Mutating a minibinder against a molybdopterin synthase sulfur carrier subunit

A phenylalanine sits in a loop of our target, just after a histidine and a glutamate, setting a greasy aromatic ring beside distinctly polar neighbors. The protein is the molybdopterin synthase sulfur carrier subunit from a Planctomycetaceae bacterium.

Here is the target sequence: MTLKIKLFAAAAQAIDSDHVRVACATPVTIPALKLLLIEQHPSLETILPYCRFAVDHEFISDDYAITADHELALIPPVSGG

And here is the 84-residue minibinder we started from: GLPPTVEVYNFDKSGEEVLSVLIIEIDKDGKLSPMIIGINEEERKKLLPIYEKLKGKTMSVDEVVEVAKKLIKENDLNAVIDVN

Modelled complex:
Amino acid sequence: MTLKIKLFAAAAQAIDSDHVRVACATPVTIPALKLLLIEQHPSLETILPYCRFAVDHEFISDDYAITADHELALIPPVSGG
Amino acid sequence: GLPPTVEVYNFDKSGEEVLSVLIIEIDKDGKLSPMIIGINEEERKKLLPIYEKLKGKTMSVDEVVEVAKKLIKENDLNAVIDVN
């Protein structure tokens, strides 16, 4: 199946899009999802370790079981300003 | 290219952890699309005064930053503005 992840700021800039689609089985956790994202979208590799995930506008922990039923967002770090 | 964003990051007292963020996308016509993400409702509510002031408005990047700066100060937030 395919997850849609909304991208912002530096993450969106890295891929030149406001979203990305990733093929994965669900449920999936953040560590596994990060590996799949790097495999399918290599331009995210440098920033992804510093990003946080949100489900339905709430930051989630690494153990959260992500499914396709919710809105996913990838939130990059505060830039160095 | 992609439209610019302005982000307001609300931190814990130590300044080490982001507890919530307001993300404002600004389209080519200046229309604002704000969104708040946070660890819980309490931390999201701290950014709500800024969100409500910006929702539905048309502004430049510079105008958004000035509004955010004013409201951070007025609401005594431990927050940082970032522009991308």

All the structures and binding effects you will meet were predicted by computer, and none was measured. Every mutation was made in the binder, and each mutant was compared with the parent, meaning the best design up to that point. At the outset, the binder could not be placed reliably on the target.

We began in the binder's third strand, where Met35→Leu with Ile37→Leu gave a poorer predicted binder. Both positions stayed hydrophobic, but neither design docked convincingly, so there were no contacts to explain the difference.

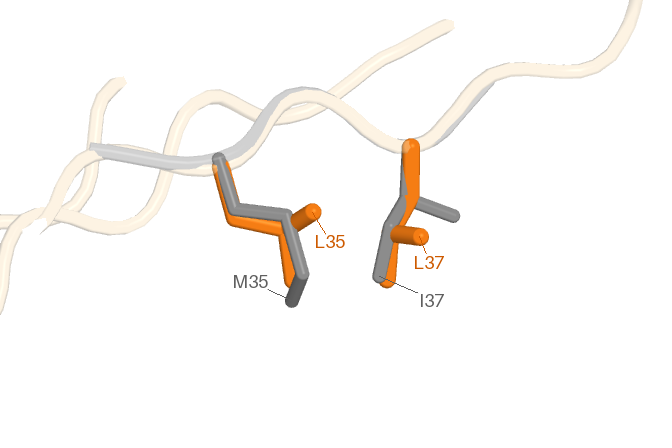
Met35→Leu and Ile37→Leu, with the old binder laid onto the new pose; in the close-ups, old side chains are gray, new ones orange and target residues blue, though none is near enough to draw here. Throughout, dashed lines are the polar contacts of just the one model drawn; the text follows the consensus of the predictions, so the two can differ.

Asn84→Gln, in the fourth strand, was predicted to impair binding. It lengthened the side chain by one carbon while keeping the amide, and the binder's placement remained uncertain.

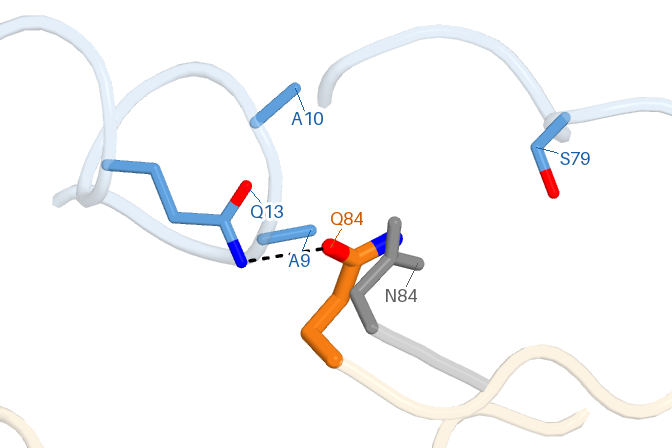
Asn84→Gln, with target Ala9, Ala10, Gln13 and Ser79.

Back in the third strand, Gly38→Ala made a poorer predicted binder. Alanine adds a methyl group and restricts the backbone, although without a trustworthy complex we could not tell whether either mattered.

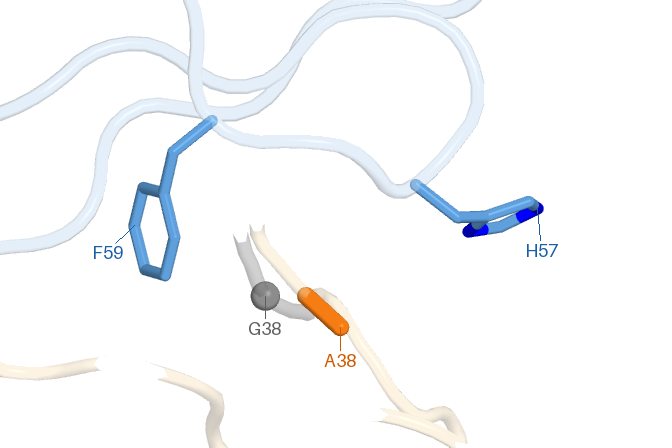
Gly38→Ala, with target His57 and Phe59.

Thr5→Phe and Ile36→His together were predicted to impair binding. The first strand gained an aromatic ring and the third a polar one. No dependable pose emerged, and the two effects could not be separated.

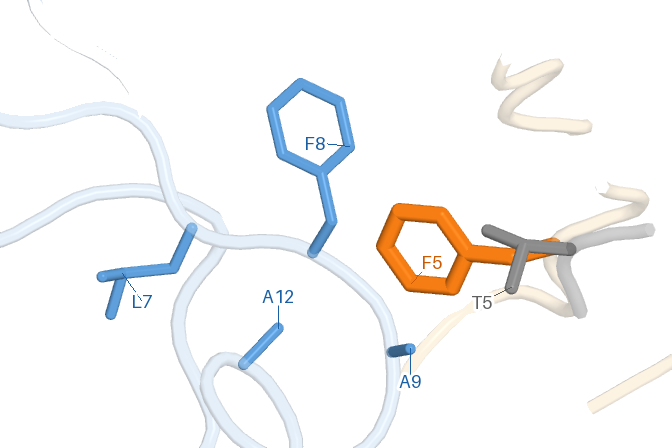
Thr5→Phe, with target Leu7, Phe8, Ala9 and Ala12.

With Tyr9→Phe and Phe11→Tyr, predicted binding was about the same. The pair effectively moved a hydroxyl along the first strand while keeping both rings. The docking stayed unresolved, and we kept the parent.

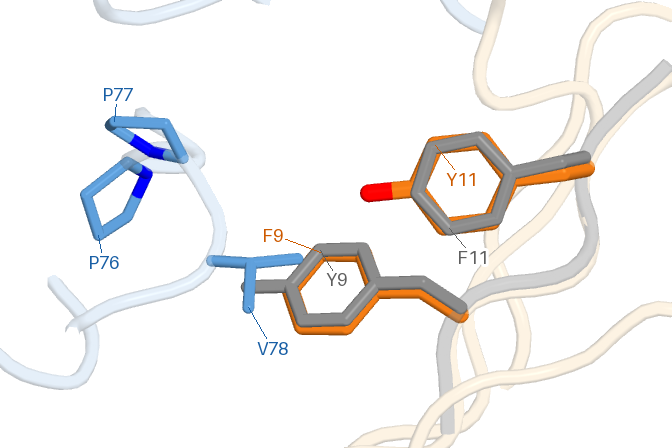
Tyr9→Phe and Phe11→Tyr, with target Pro76, Pro77 and Val78.

Ile39→Val left predicted binding essentially unchanged. This trimmed one carbon from a loop residue without settling the binder on the target, and it was not carried forward.

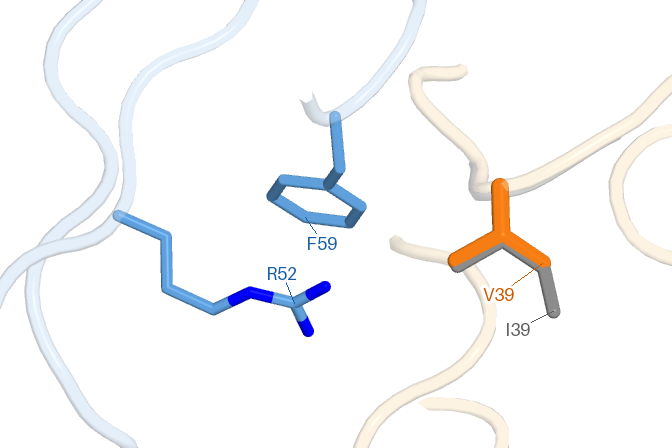
Ile39→Val, with target Arg52 and Phe59.

In the second strand, Ile23→Val produced a poorer predicted binder. A smaller side chain offers less surface for packing, but we had no reliable interface in which to check that idea.

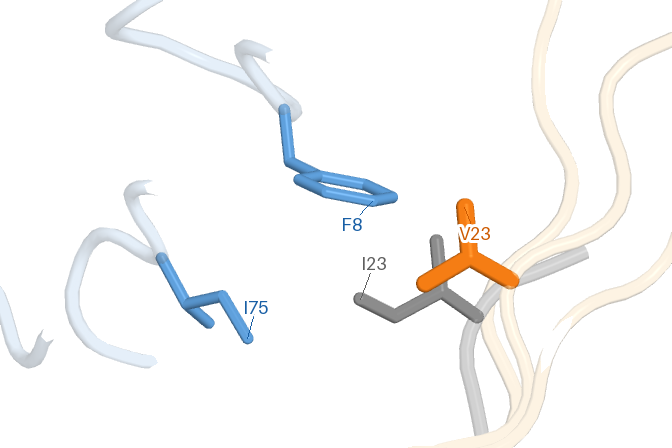
Ile23→Val, with target Phe8 and Ile75.

Tyr9→Met was predicted to impair binding. A flexible chain replaced a rigid ring and its hydroxyl. Since the earlier mutant with phenylalanine here had held level, the ring may have mattered, though none of these designs had a settled pose.

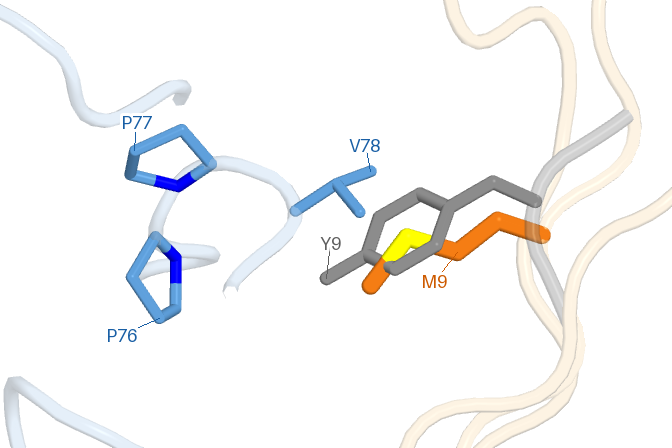
Tyr9→Met, with target Pro76, Pro77 and Val78.

The Ser20→Met mutant was a poorer predicted binder. A small polar residue in the second strand became long and hydrophobic, and the model again offered no credible contacts.

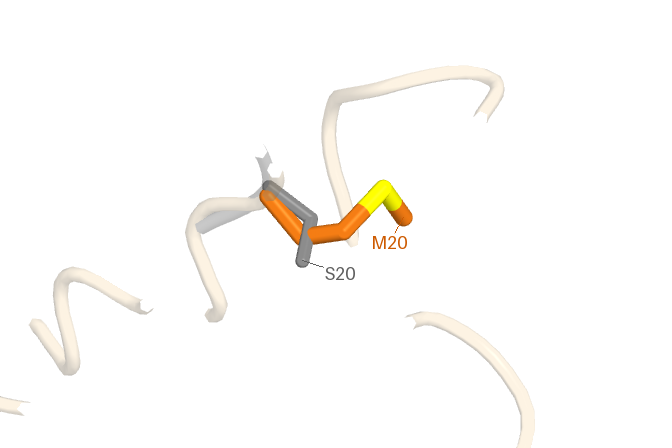
Ser20→Met, with the old binder laid onto the new pose and no target residue close enough to draw.

Near the amino terminus, Leu2→Asp was predicted to impair binding. It put a negative charge where a greasy loop residue had been, and how the two proteins met was still unclear.

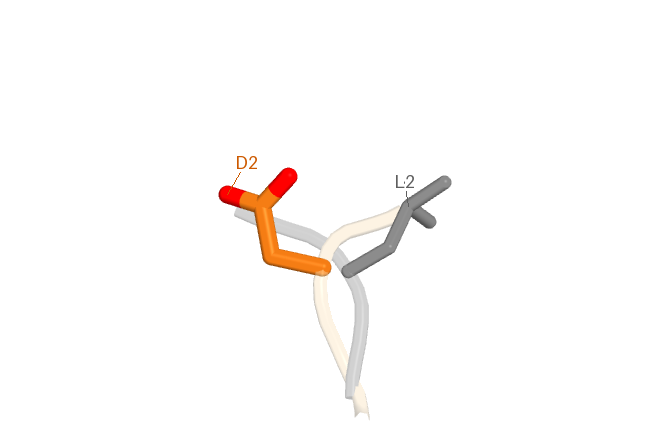
Leu2→Asp, with the old binder laid onto the new pose and no target residue in range.

Gly38→Val yielded a poorer predicted binder. Both alanine and valine had now fared worse than glycine, suggesting little tolerance for a side chain here, although neither came with a reliable structure of the complex.

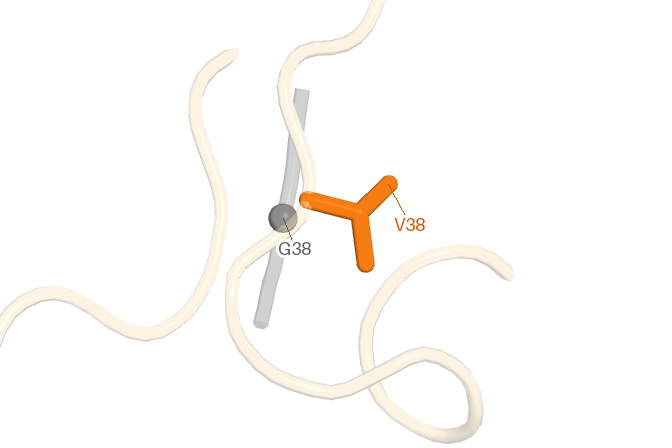
Gly38→Val, with the old binder laid onto the new pose and no target residue nearby.

Next door, Ile39→Phe was predicted to impair binding. The pose remained doubtful. Valine had been tolerated, so perhaps this loop position suited a compact, branched side chain better than a large ring.

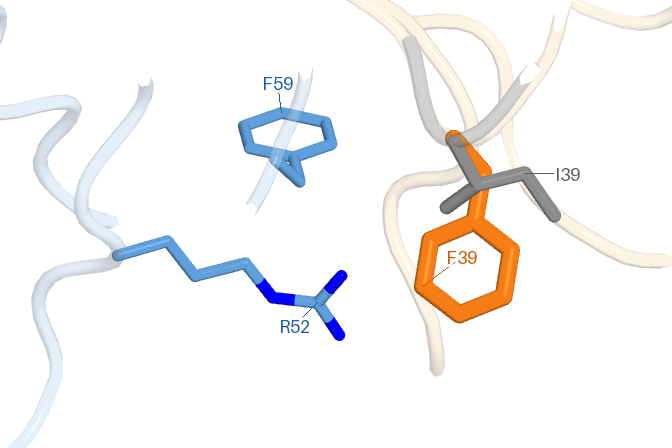
Ile39→Phe, with target Arg52 and Phe59.

Ile72→Val, in the second helix, gave a far better predicted binder and became the parent. For the first time the binder had a credible position on the target, yet Val72 itself made no consistent contact with it. Removing one carbon may have adjusted the binder's internal packing, but the contacts did not explain the gain.

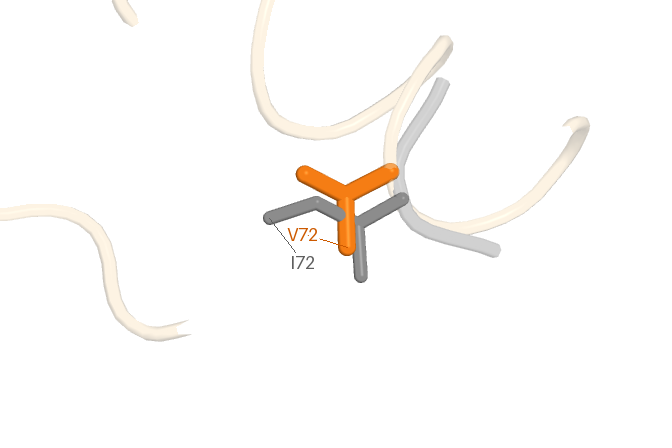
Ile72→Val, with no target residue close enough to draw.

On this new parent, Asn84→Phe was predicted to impair binding. Asparagine had rested against target Ala9, and phenylalanine did the same. The ring therefore found no new partner, and it may have been too bulky or too nonpolar for this spot.

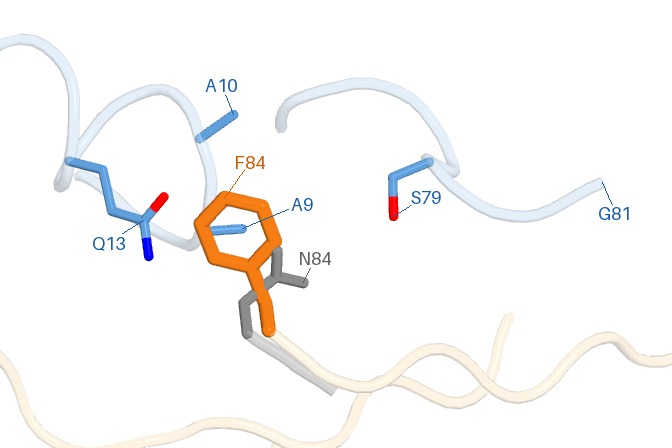
Asn84→Phe, with target Ala9, Ala10, Gln13, Ser79 and Gly81.

Combining Tyr9→Met with Ile39→Val made a far poorer predicted binder. In the parent, Tyr9 lay against target Val78 and Ile39 against target Phe59, whereas the mutant could no longer be placed with confidence. Changing two hydrophobic contacts at once may have been too much. The earlier single mutants cast more suspicion on Tyr9→Met, but they came from a different parent.

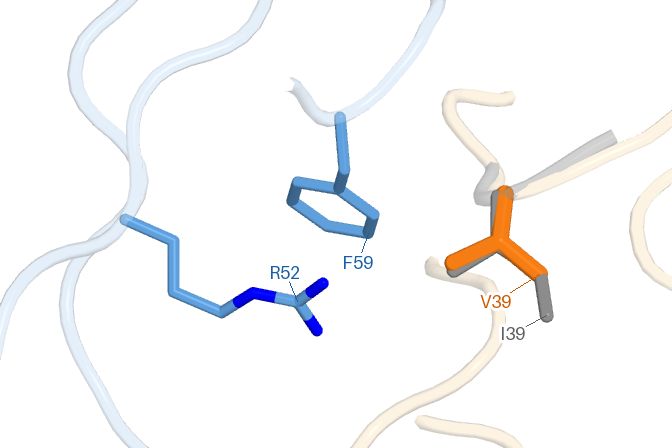
Ile39→Val, with target Arg52 and Phe59.

Glu7→Met, in the first strand, was predicted to improve binding greatly, and we carried it forward. Glutamate had only grazed target Ala9, while methionine nestled against both Ala9 and Pro76 of the target. Those side chains have nothing to offer a carboxylate, so a flexible, nonpolar residue was probably the better match. Nearby, binder Tyr9 gained packing against target Pro77 and a hydrogen bond to its backbone.

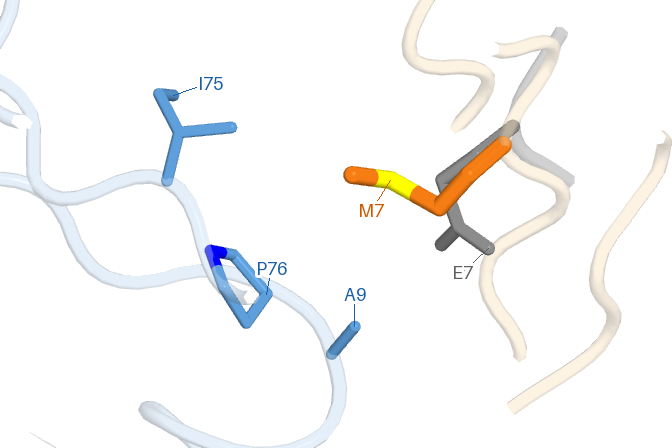
Glu7→Met, with target Ala9, Ile75 and Pro76.

Met35→Thr together with Asn84→Gln gave a better predicted binder, and both were kept. Methionine had packed against target Phe8 and His57, which the shorter threonine merely brushed, and binder Ile37 lost its contact with target Glu58. At position 84, glutamine stayed against target Ala9 but gave up the hydrogen bond that asparagine made to target Ser79 in this parent. Instead, it hydrogen-bonded to the backbone of target Ala10 and Pro77, while its own backbone bonded to target Gln13.

The longer reach may have helped, but we cannot credit either mutation alone. Remember that Asn84→Gln by itself had been predicted to impair binding in the starting design, so its effect may depend on an established pose or on the accompanying threonine.

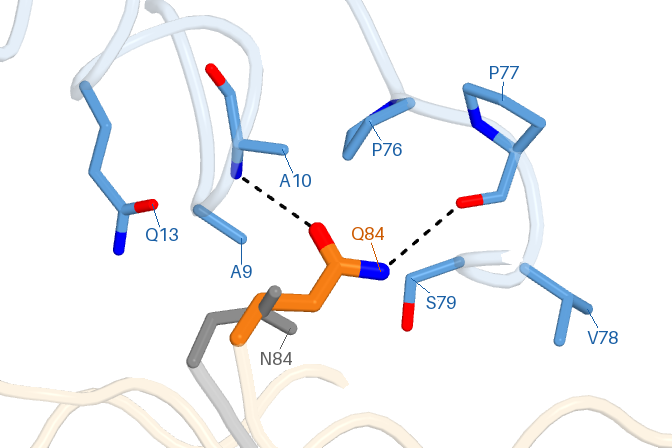
Asn84→Gln, with target Ala9, Ala10, Gln13, Pro76, Pro77, Val78 and Ser79.

That mutant was the best design overall, and a far better predicted binder than the start. It carried Glu7→Met, Met35→Thr, Ile72→Val and Asn84→Gln, and its interface was modelled with confidence.

Its sequence was: GLPPTVMVYNFDKSGEEVLSVLIIEIDKDGKLSPTIIGINEEERKKLLPIYEKLKGKTMSVDEVVEVAKKLVKENDLNAVIDVQ

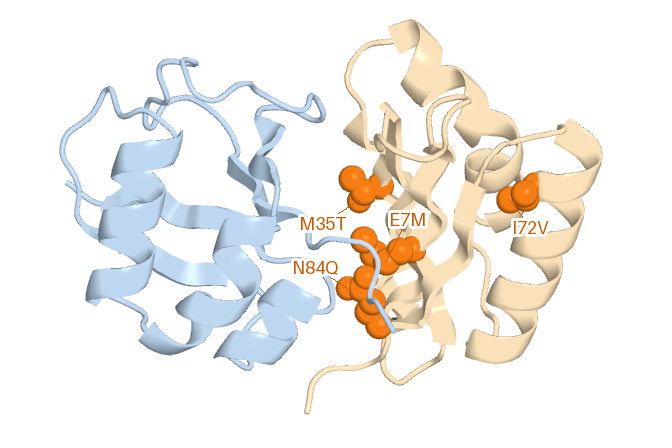
The final complex, with the target pale blue, the binder pale orange and side chains that differ from the start as orange spheres.

So what does this target want from a binder? The predictions favored nonpolar cover for target Ala9 and the Pro76 to Val78 loop. On the binder, that meant methionine rather than glutamate at position 7, flanked by Thr5 and the rings of Tyr9 and Phe11, with Tyr9 also hydrogen-bonding to the backbone of both target prolines. Binder Leu2 lay over target Ala12, Gln13, Asp16 and Ser17, and binder Ile23 met target Phe8.

Our opening phenylalanine, target Phe59, was covered by binder Val18, Ile37 and Ile39, with Ile37 also reaching target Ala54, His57 and Ile75. Binder Gly38 formed backbone-to-backbone hydrogen bonds with target His57 and Phe59, and that close approach may be why glycine was preferred.

Polar partners completed the modelled interface. Binder Gln84 reached the target backbone, and binder Asp82 hydrogen-bonded to target Ser79. Salt bridges joined binder Glu25 to target Lys6 and binder Arg44 to target Glu58, although those acidic and basic binder residues were never varied.

The predictions went against phenylalanine at binder position 84. More tentatively, since these were tested singly only before a pose existed, they disfavored aspartate at 2, methionine at 9 or 20, valine at 23, a side chain at 38 and phenylalanine at 39. And they favored valine at binder position 72, which mattered greatly without any steady contact of its own with the target.